The starting design was a helical minibinder of 84 residues, modelled against the minor capsid protein from Brevibacillus (possibly just one domain of it).

Target sequence: MNFKDYVAQDTRLVFFNPDEFGEIHHVGGRDICIVIDHEELTRRKANTTNPDDGIHDAEILFYAKREDFAGRPAIDGFLTMDGKQYRVTSVQEDAFSYTIALAATRS

Starting binder sequence: MNKVEKLAEKAMKKIKKEYKKLKKKGNYKRFKIKATKILGKFAQELANIIDNGQLTPEITEEFITSQYLRVRSLLFSLLYLFKQ

This is the structural model for those sequences.
């Protein structure tokens, strides 16, 4: 196995393993395994000095496999989670995942 | 130490710091999330070295794989120790 193969395997077995701590949610019309991290959102809100960083108004922060999305989610795009529509306010990426912050919509 | 080894040492130090918090607070889910994110960021840094053509005779893809597995082995060892 090469480096890329190990990273792909570990993404599924370590981080997005629904038998350990990931959970299945209905996101963007599909059932995918995600990890919701309320503690990290709280920590980021406490540490932000920039109200425009996409964290200030966010109510959900979650991690998801990059392969579960057609491409990088767009800032200010919309995403439905479990029957509720949200606005995407922050997107970060690492070798395992996107980190996505969601704010409530006004409509 | 070359830049890949320095990145590996930094990642391992951060994972060990999170393990100390786990032992104090007992929050296994928090540790797994935080430590996995550290590994994922380290893995992204390694992927960037490959993708940006920064390999050298000392820093090969095989060497990068070995350093990823080194940090990964620490993480798995700590996950196993806590479950016991």
């Amino acid at each position: 196995m090469n480096f890329k193969d190990y990273v792909a395997q570990d993404t599924r077995l370590v981080f997005f393993n629904p038998d350990e701590f990931g959970e299945i949610h209905h996101v963007g019309g599909r059932d995918i395994c995600i990890v919701i991290d309320h503690e990290e959102l709280t920590r980021r809100k406490a540490n932000t000095t920039n109200p425009d960083d996409g964290i200030h108004d966010a109510e959900i922060l979650f991690y998801a496999k990059r392969e579960d999305f057609a491409g990088r989610p767009a800032i200010d795009g919309f995403l439905t989670m479990d029957g509720k529509q949200y606005r995407v306010t922050s997107v970060q990426e690492d070798a395992f995942s996107y980190t996505i912050a969601l704010a409530a919509t006004r409509s | 130490m070359n830049k890949v080894e320095k990145l590996a040492e930094k990642a391992m130090k951060k994972i060990k710091k999170e393990y100390k918090k786990l032992k104090k607070k007992g929050n296994y889910k928090r540790f797994k999330i935080k430590a996995t994110k550290i590994l994922g960021k380290f893995a992204q840094e390694l992927a960037n070295i490959i993708d940006n053509g920064q390999l050298t005779p000392e820093i090969t893809e095989e060497f990068i794989t070995s350093q990823y597995l080194r940090v990964r082995s620490l993480l798995f060892s700590l996950l196993y120790l806590f479950k016991q």

The binder sat on the target through its second and third helices. On helix 2, K32 and I33 lay against target F21, T36 met target F15 and F96, and K37 paired with target D94. On helix 3, T65 and Y68 covered target F3 and Y6, while R72 formed a salt bridge with target D10.

All structures here are predictions, and each outcome is a model's rating of the variant's interface, not a measurement. Each trial edited the best design so far, called the incumbent, and was compared with it. Residues belong to the binder unless labelled as the target's.

## Trial 1: K41H, T65I and Y68W

Together, K41H, T65I and Y68W scored far below the starting design. On helix 2, H41 gave up lysine's faint contact with target D94. On helix 3, I65 stayed against target F3 and Y6 but lacked threonine's hydrogen bond to the backbone of target F3. W68 kept the hydrogen bond to target D10 while trading target Y6 for F15. The larger ring may have fitted poorly, though the edits cannot be judged separately.

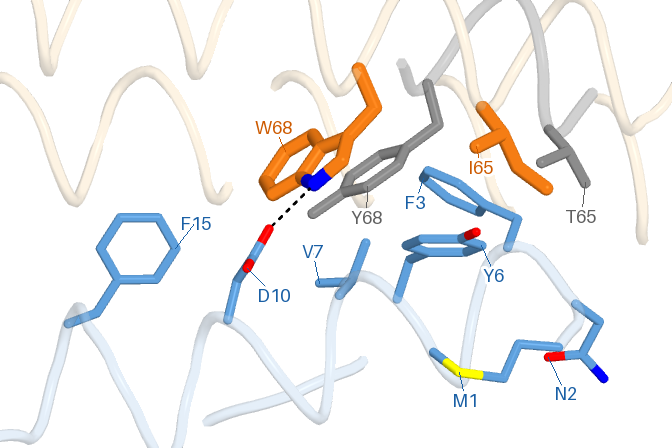
Y68W and T65I near target F3, Y6, V7, D10 and F15, with old side chains in gray, new ones in orange and target residues in blue. Throughout, dashed lines are the polar contacts of just the one model drawn; the text follows the consensus of the predictions, so the two can differ.

## Trial 2: R72H

R72H scored below the incumbent. Arginine had rested against target D10 and formed a salt bridge with it, whereas histidine offered only a hydrogen bond. Being shorter and mostly uncharged, histidine was probably a poorer partner for the carboxylate.

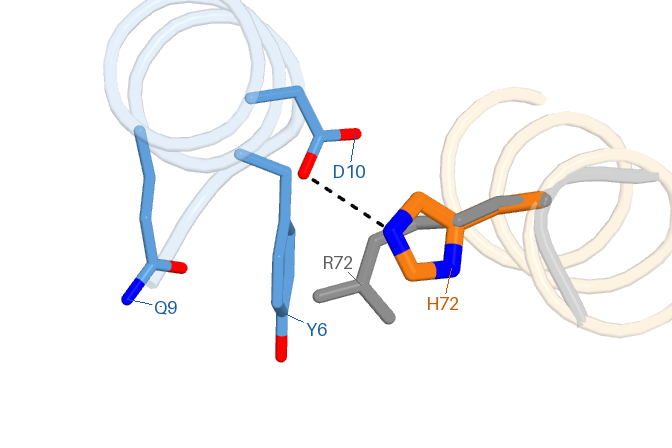
R72H beside target Y6, Q9 and D10.

## Trial 3: K32R

With K32R, the design scored above the incumbent and took its place. Arginine preserved lysine's salt bridge to target E20 and its contact with target F21, and exchanged packing on target V14 for a hydrogen bond to that residue's backbone. Next door, I33 gained contact with target D37. The guanidinium group can donate hydrogen bonds in several directions, which plausibly let it serve the acid and the backbone at once.

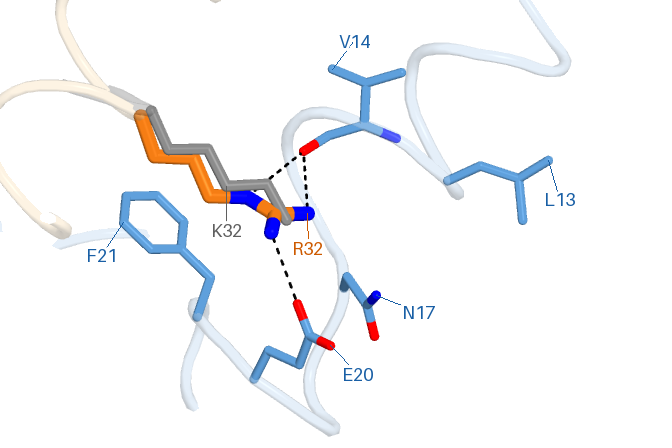
K32R among target V14, E20 and F21.

## Trial 4: G40L

The edit G40L scored far below the incumbent. Glycine had brought helix 2 close enough for a hydrogen bond between its backbone and that of target A95. Leucine touched target F15 instead, while T36 and L39 came off target F96 and R32 lost its salt bridge to target E20. There was apparently too little room for so large a side chain.

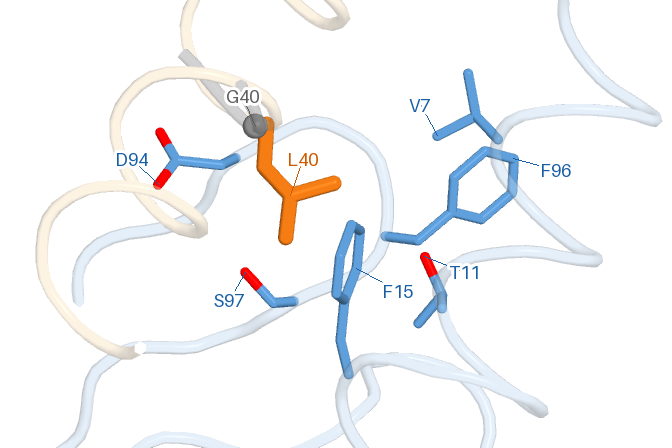
G40L near target F15, D94, F96 and S97.

## Trial 5: R32K and F63T

Pairing R32K with F63T gave a variant that scored below the incumbent. Lysine retained the salt bridge to target E20 but not the hydrogen bond to the backbone of target V14, and I33 left target D37. Position 63, on helix 3, had no lasting contact with the target as either residue. The reversion may explain the drop, but removing a phenylalanine could also have loosened the binder's own fold.

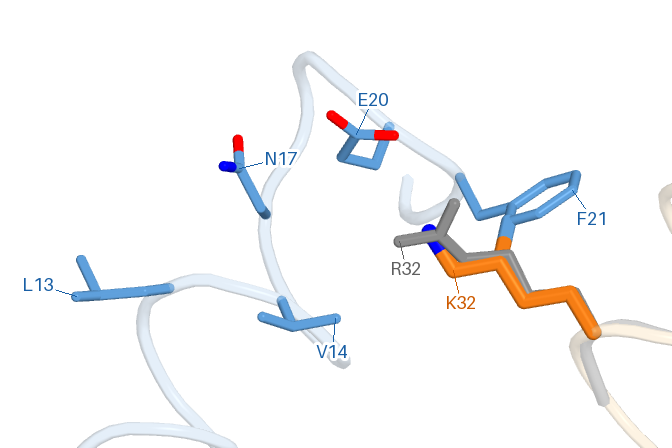
R32K beside target V14, E20 and F21.

## Trial 6: L7K and R32K

L7K with R32K scored about level with the incumbent, which stayed in place. Position 7, on helix 1, was clear of the target before and after. This time K32 kept the hydrogen bond to the backbone of target V14 and lost the salt bridge to target E20, while R30 gained one with target D37. Comparison with trial 5 hints that the backbone bond mattered more than the ion pair, although the accompanying edits differed.

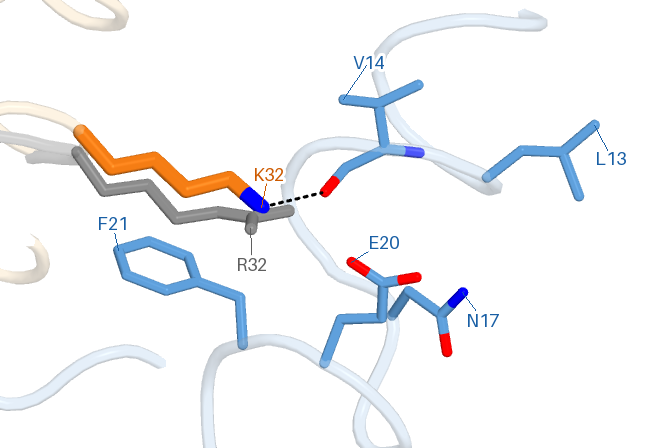
R32K with target V14, N17, E20 and F21.

## Trial 7: Y68K and R72N

The combination of Y68K and R72N scored far below the incumbent. Y68 had spanned target F3, Y6 and V7, and both original residues had bonded to target D10. The variant could not be placed reliably on the target, so its contacts cannot be interpreted. Losing the ring and the arginine together may have left helix 3 without an anchor.

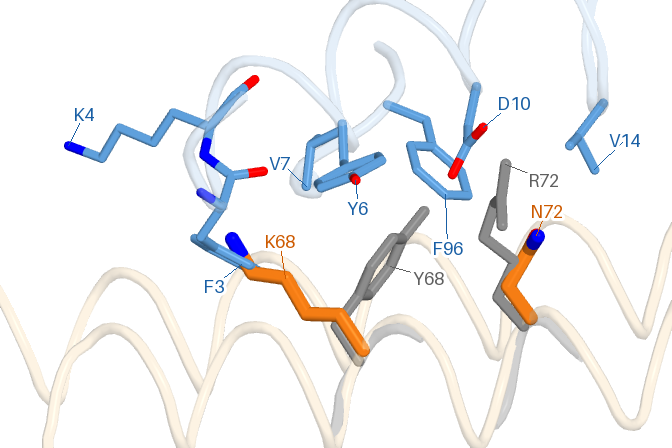
Y68K and R72N near target F3, Y6, V7 and D10, with the variant laid onto the earlier design's pose.

## Trial 8: A43V

Changing one helix 2 residue, A43V, left the design scoring far below the incumbent. Alanine had only grazed target F3, V7 and A95, and valine pressed against them more fully. However, G40 lost its backbone bond to target A95, Q44 left target D94, and R32 parted from target E20. The branched side chain seems to have wedged the helix out of position, so closer local packing did not mean a better overall fit.

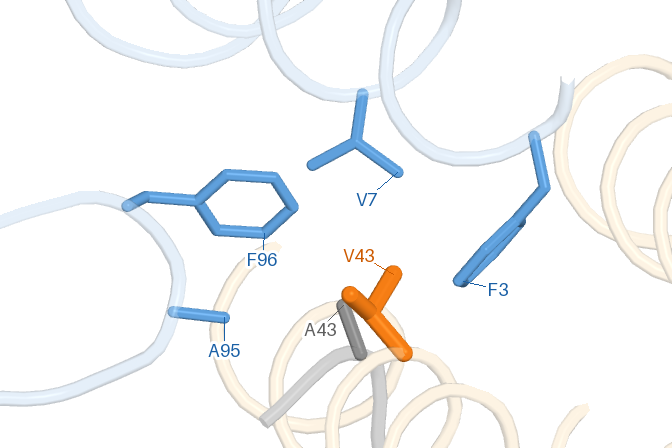
A43V facing target F3, V7, A95 and F96.

## Trial 9: T65I and Y68L

A variant carrying T65I and Y68L scored far below the incumbent. I65 again lacked the hydrogen bond to the backbone of target F3, although E61 now supplied one. L68 still touched target F3 and Y6, but lost tyrosine's contact with target V7 and its hydrogen bond to target D10. Leucine's shorter reach and missing hydroxyl are plausible causes, but T65I may have contributed.

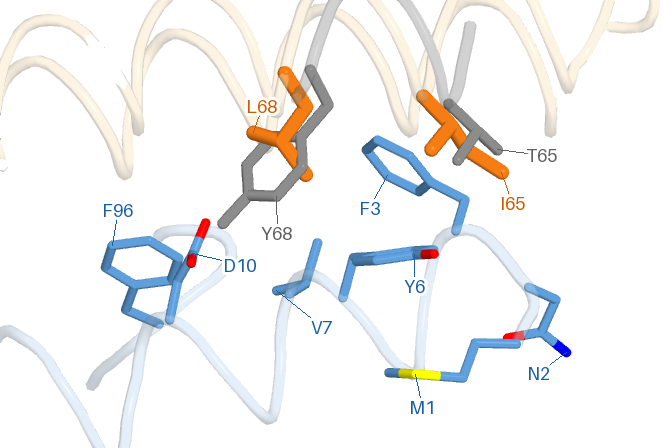
Y68L and T65I near target F3, Y6, V7 and D10.

## Trial 10: R32A

On its own, R32A scored far below the incumbent. Alanine retained contact with target F21 but made neither the salt bridge to target E20 nor the hydrogen bond to the backbone of target V14. A new salt bridge from R30 to target D37 did not compensate. Position 32 appeared to need a long side chain with a polar end.

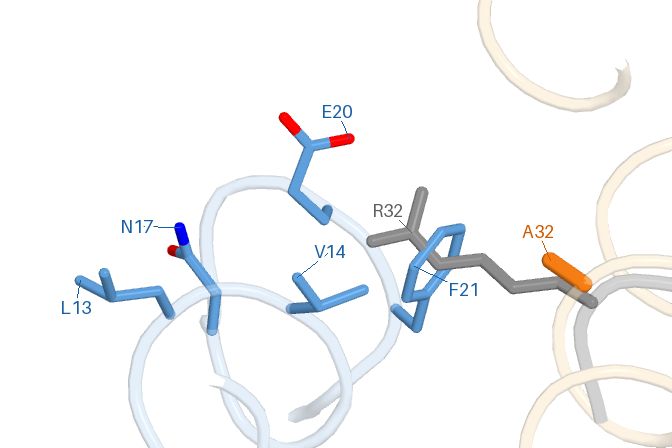
R32A opposite target V14, E20 and F21.

## Trial 11: K41L and T65F

K41L and T65F jointly scored far below the incumbent. L41 settled against target D94, which lysine had only brushed, putting a nonpolar group beside a charge. F65 added contact with target N2 but gave up the hydrogen bond to the backbone of target F3. Meanwhile, T36 and L39 lost touch with target F96. Either edit could have disturbed the fit.

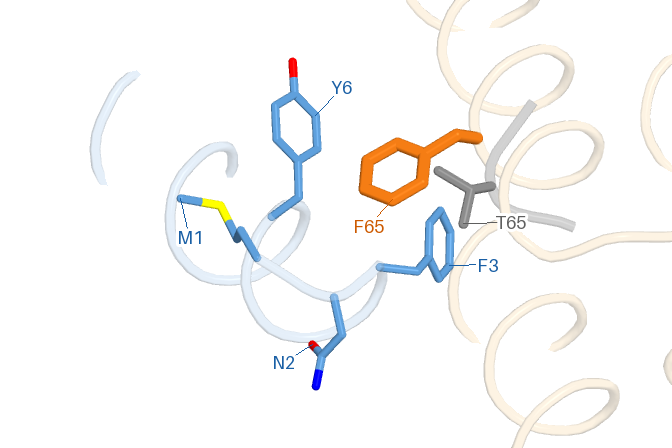
T65F beside target N2, F3 and Y6.

## Trial 12: R32Y and L39I

R32Y with L39I scored above the incumbent, and both edits were carried forward. Tyrosine gave up the salt bridge to target E20 but kept the hydrogen bond to the backbone of target V14, and it packed against target V14, E20 and F21. I39 touched target F96, as leucine had. Elsewhere, Y28 gained packing on target E20 and T36 lost it on target F96. A broad ring with a polar tip plausibly suited position 32, though its effect was not isolated.

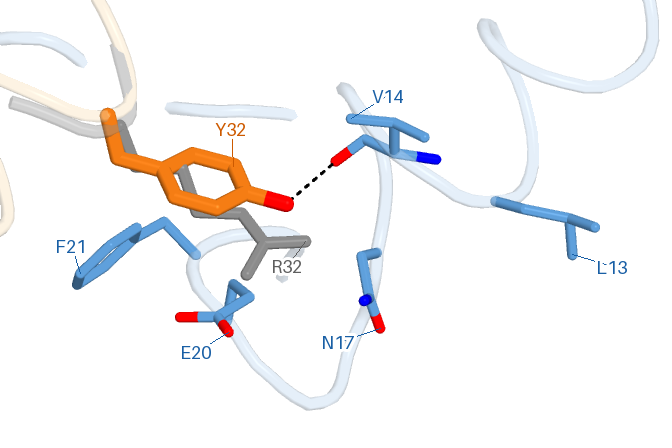
R32Y among target V14, E20 and F21.

## Trial 13: K41N

K41N scored much the same as the incumbent and was not kept. Asparagine, like lysine, only skimmed target D94. The positive charge at position 41 therefore seemed to contribute little, despite the nearby acid.

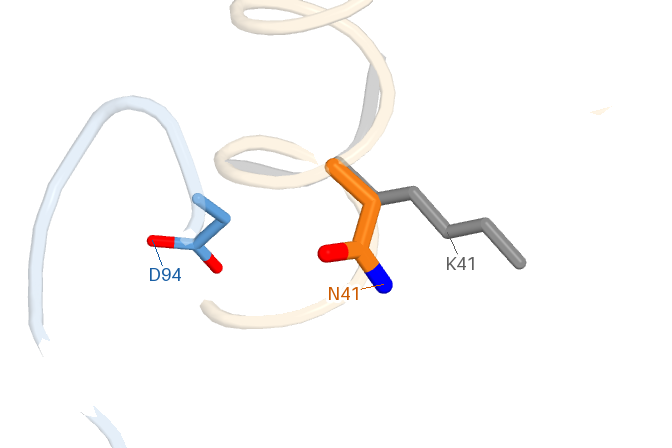
K41N near target D94.

## Trial 14: Y28V, A43I and D51E

The helix 2 edits Y28V, A43I and D51E scored far below the incumbent. V28 stayed on target F21 but lost tyrosine's hydrogen bond and packing with target E20, and Y32 slipped off target V14 and E20. I43 pressed on target V7, A95 and F96, while E51 did not maintain aspartate's salt bridge to target K4. Crowding at position 43 would agree with trial 8, but any of these edits could have been costly.

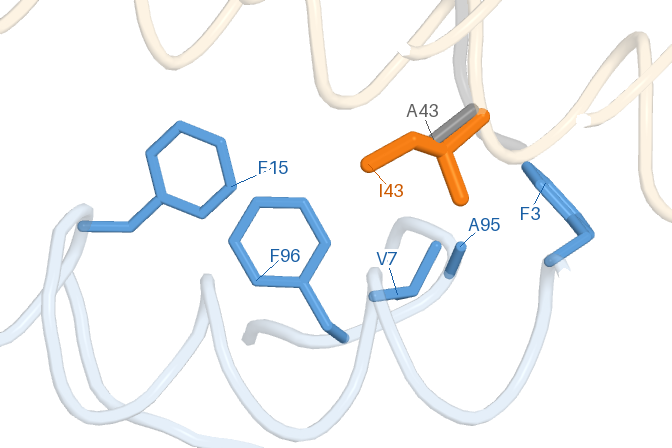
A43I facing target F3, V7, A95 and F96.

## Trial 15: I50M and T65V

With I50M and T65V, the design scored roughly even with the incumbent, so neither was adopted. M50, on helix 2, lay against target F3 as isoleucine had. V65 kept threonine's packing on target F3 and Y6, and the hydrogen bond to the backbone of target F3 passed to E61. Valine is close to threonine in shape, which suggests that size mattered more here than the hydroxyl.

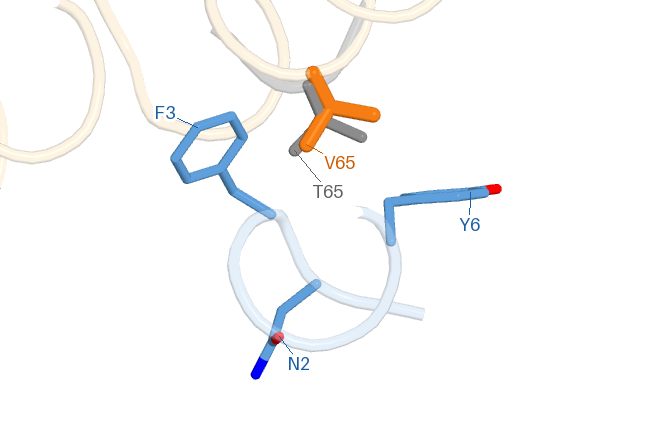
T65V beside target N2, F3 and Y6.

## Trial 16: Y28F

The single edit Y28F scored far below the incumbent. Phenylalanine remained on target F21, but the hydrogen bond and packing with target E20 disappeared. Y32 also lost packing on target V14, and K37 on target F15. Since only a hydroxyl had been removed, its bond to target E20 probably helped to seat this end of helix 2.

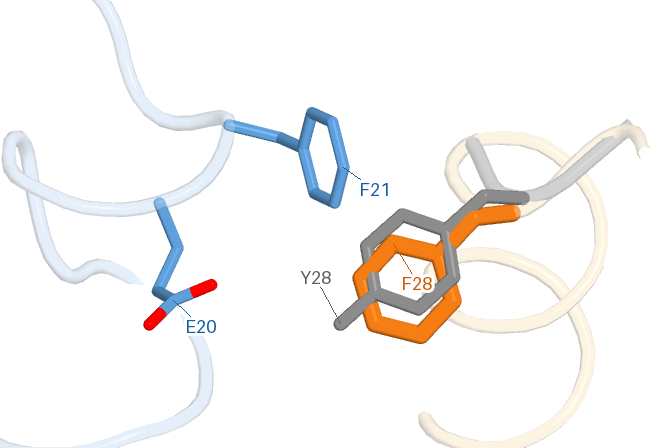
Y28F next to target E20 and F21.

## Trial 17: K34R, T36V and I39L

K34R, T36V and I39L together scored above the incumbent and replaced it. Where threonine had touched only target F15, V36 packed against target V14, F15 and F96. R34 remained close to the like charge of target R43, and the restored L39 kept the contact with target F96. The gain came even though G40 lost its backbone bond to target A95 and R30 lost salt bridges to target D37 and E40. Swapping a hydroxyl for a methyl in a nonpolar patch is the likeliest explanation, but T36V was not tested alone.

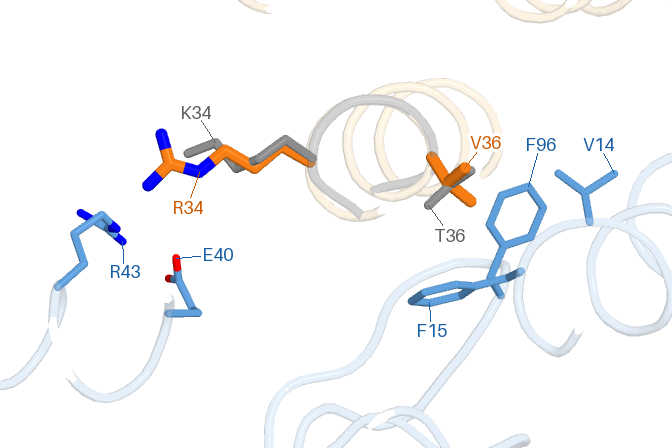
T36V and K34R near target V14, F15, E40, R43 and F96.

## The final design and what the target wants

The design from trial 17 was the best overall. It scored far above the start, with a confidently predicted interface, and differed from it by K32Y, K34R and T36V.

Final binder sequence: MNKVEKLAEKAMKKIKKEYKKLKKKGNYKRFYIRAVKILGKFAQELANIIDNGQLTPEITEEFITSQYLRVRSLLFSLLYLFKQ

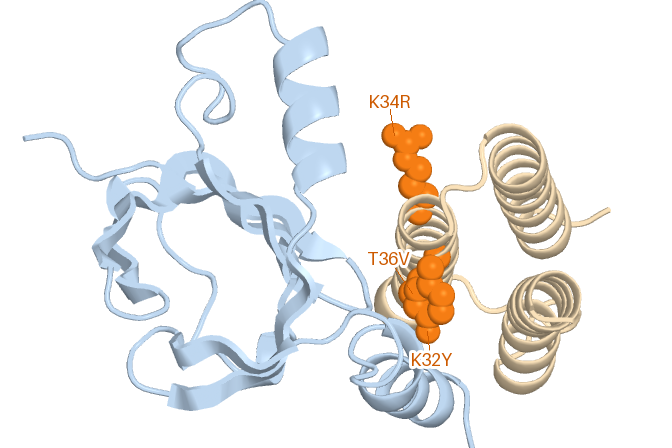
The whole final complex, with the target in pale blue, the binder in pale orange and side chains that differ from the start as orange spheres.

On helix 2, the predictions favor aromatic rings with polar tips near target E20 and F21: tyrosine at 28, hydroxyl included, and tyrosine at 32, where arginine also served and a hydrogen bond to the backbone of target V14 appeared useful. They lean toward nonpolar side chains against target V14, F15 and F96, with valine at 36 and leucine or isoleucine at 39. K37 and Q44 engaged the target's D94 and A95 region in both the first and final models, but were never varied.

On helix 3, the predictions favor tyrosine at 68 to cover target F3, Y6 and V7, and arginine at 72 to pair with target D10. Threonine or valine fitted at 65, whereas larger residues there appeared only in combinations that scored far below the incumbent.

The clearest things to avoid, by these predictions, are added bulk at G40 and A43, where helix 2 runs close to the target, and loss of the polar ends at 28 and 32 or the charge at 72.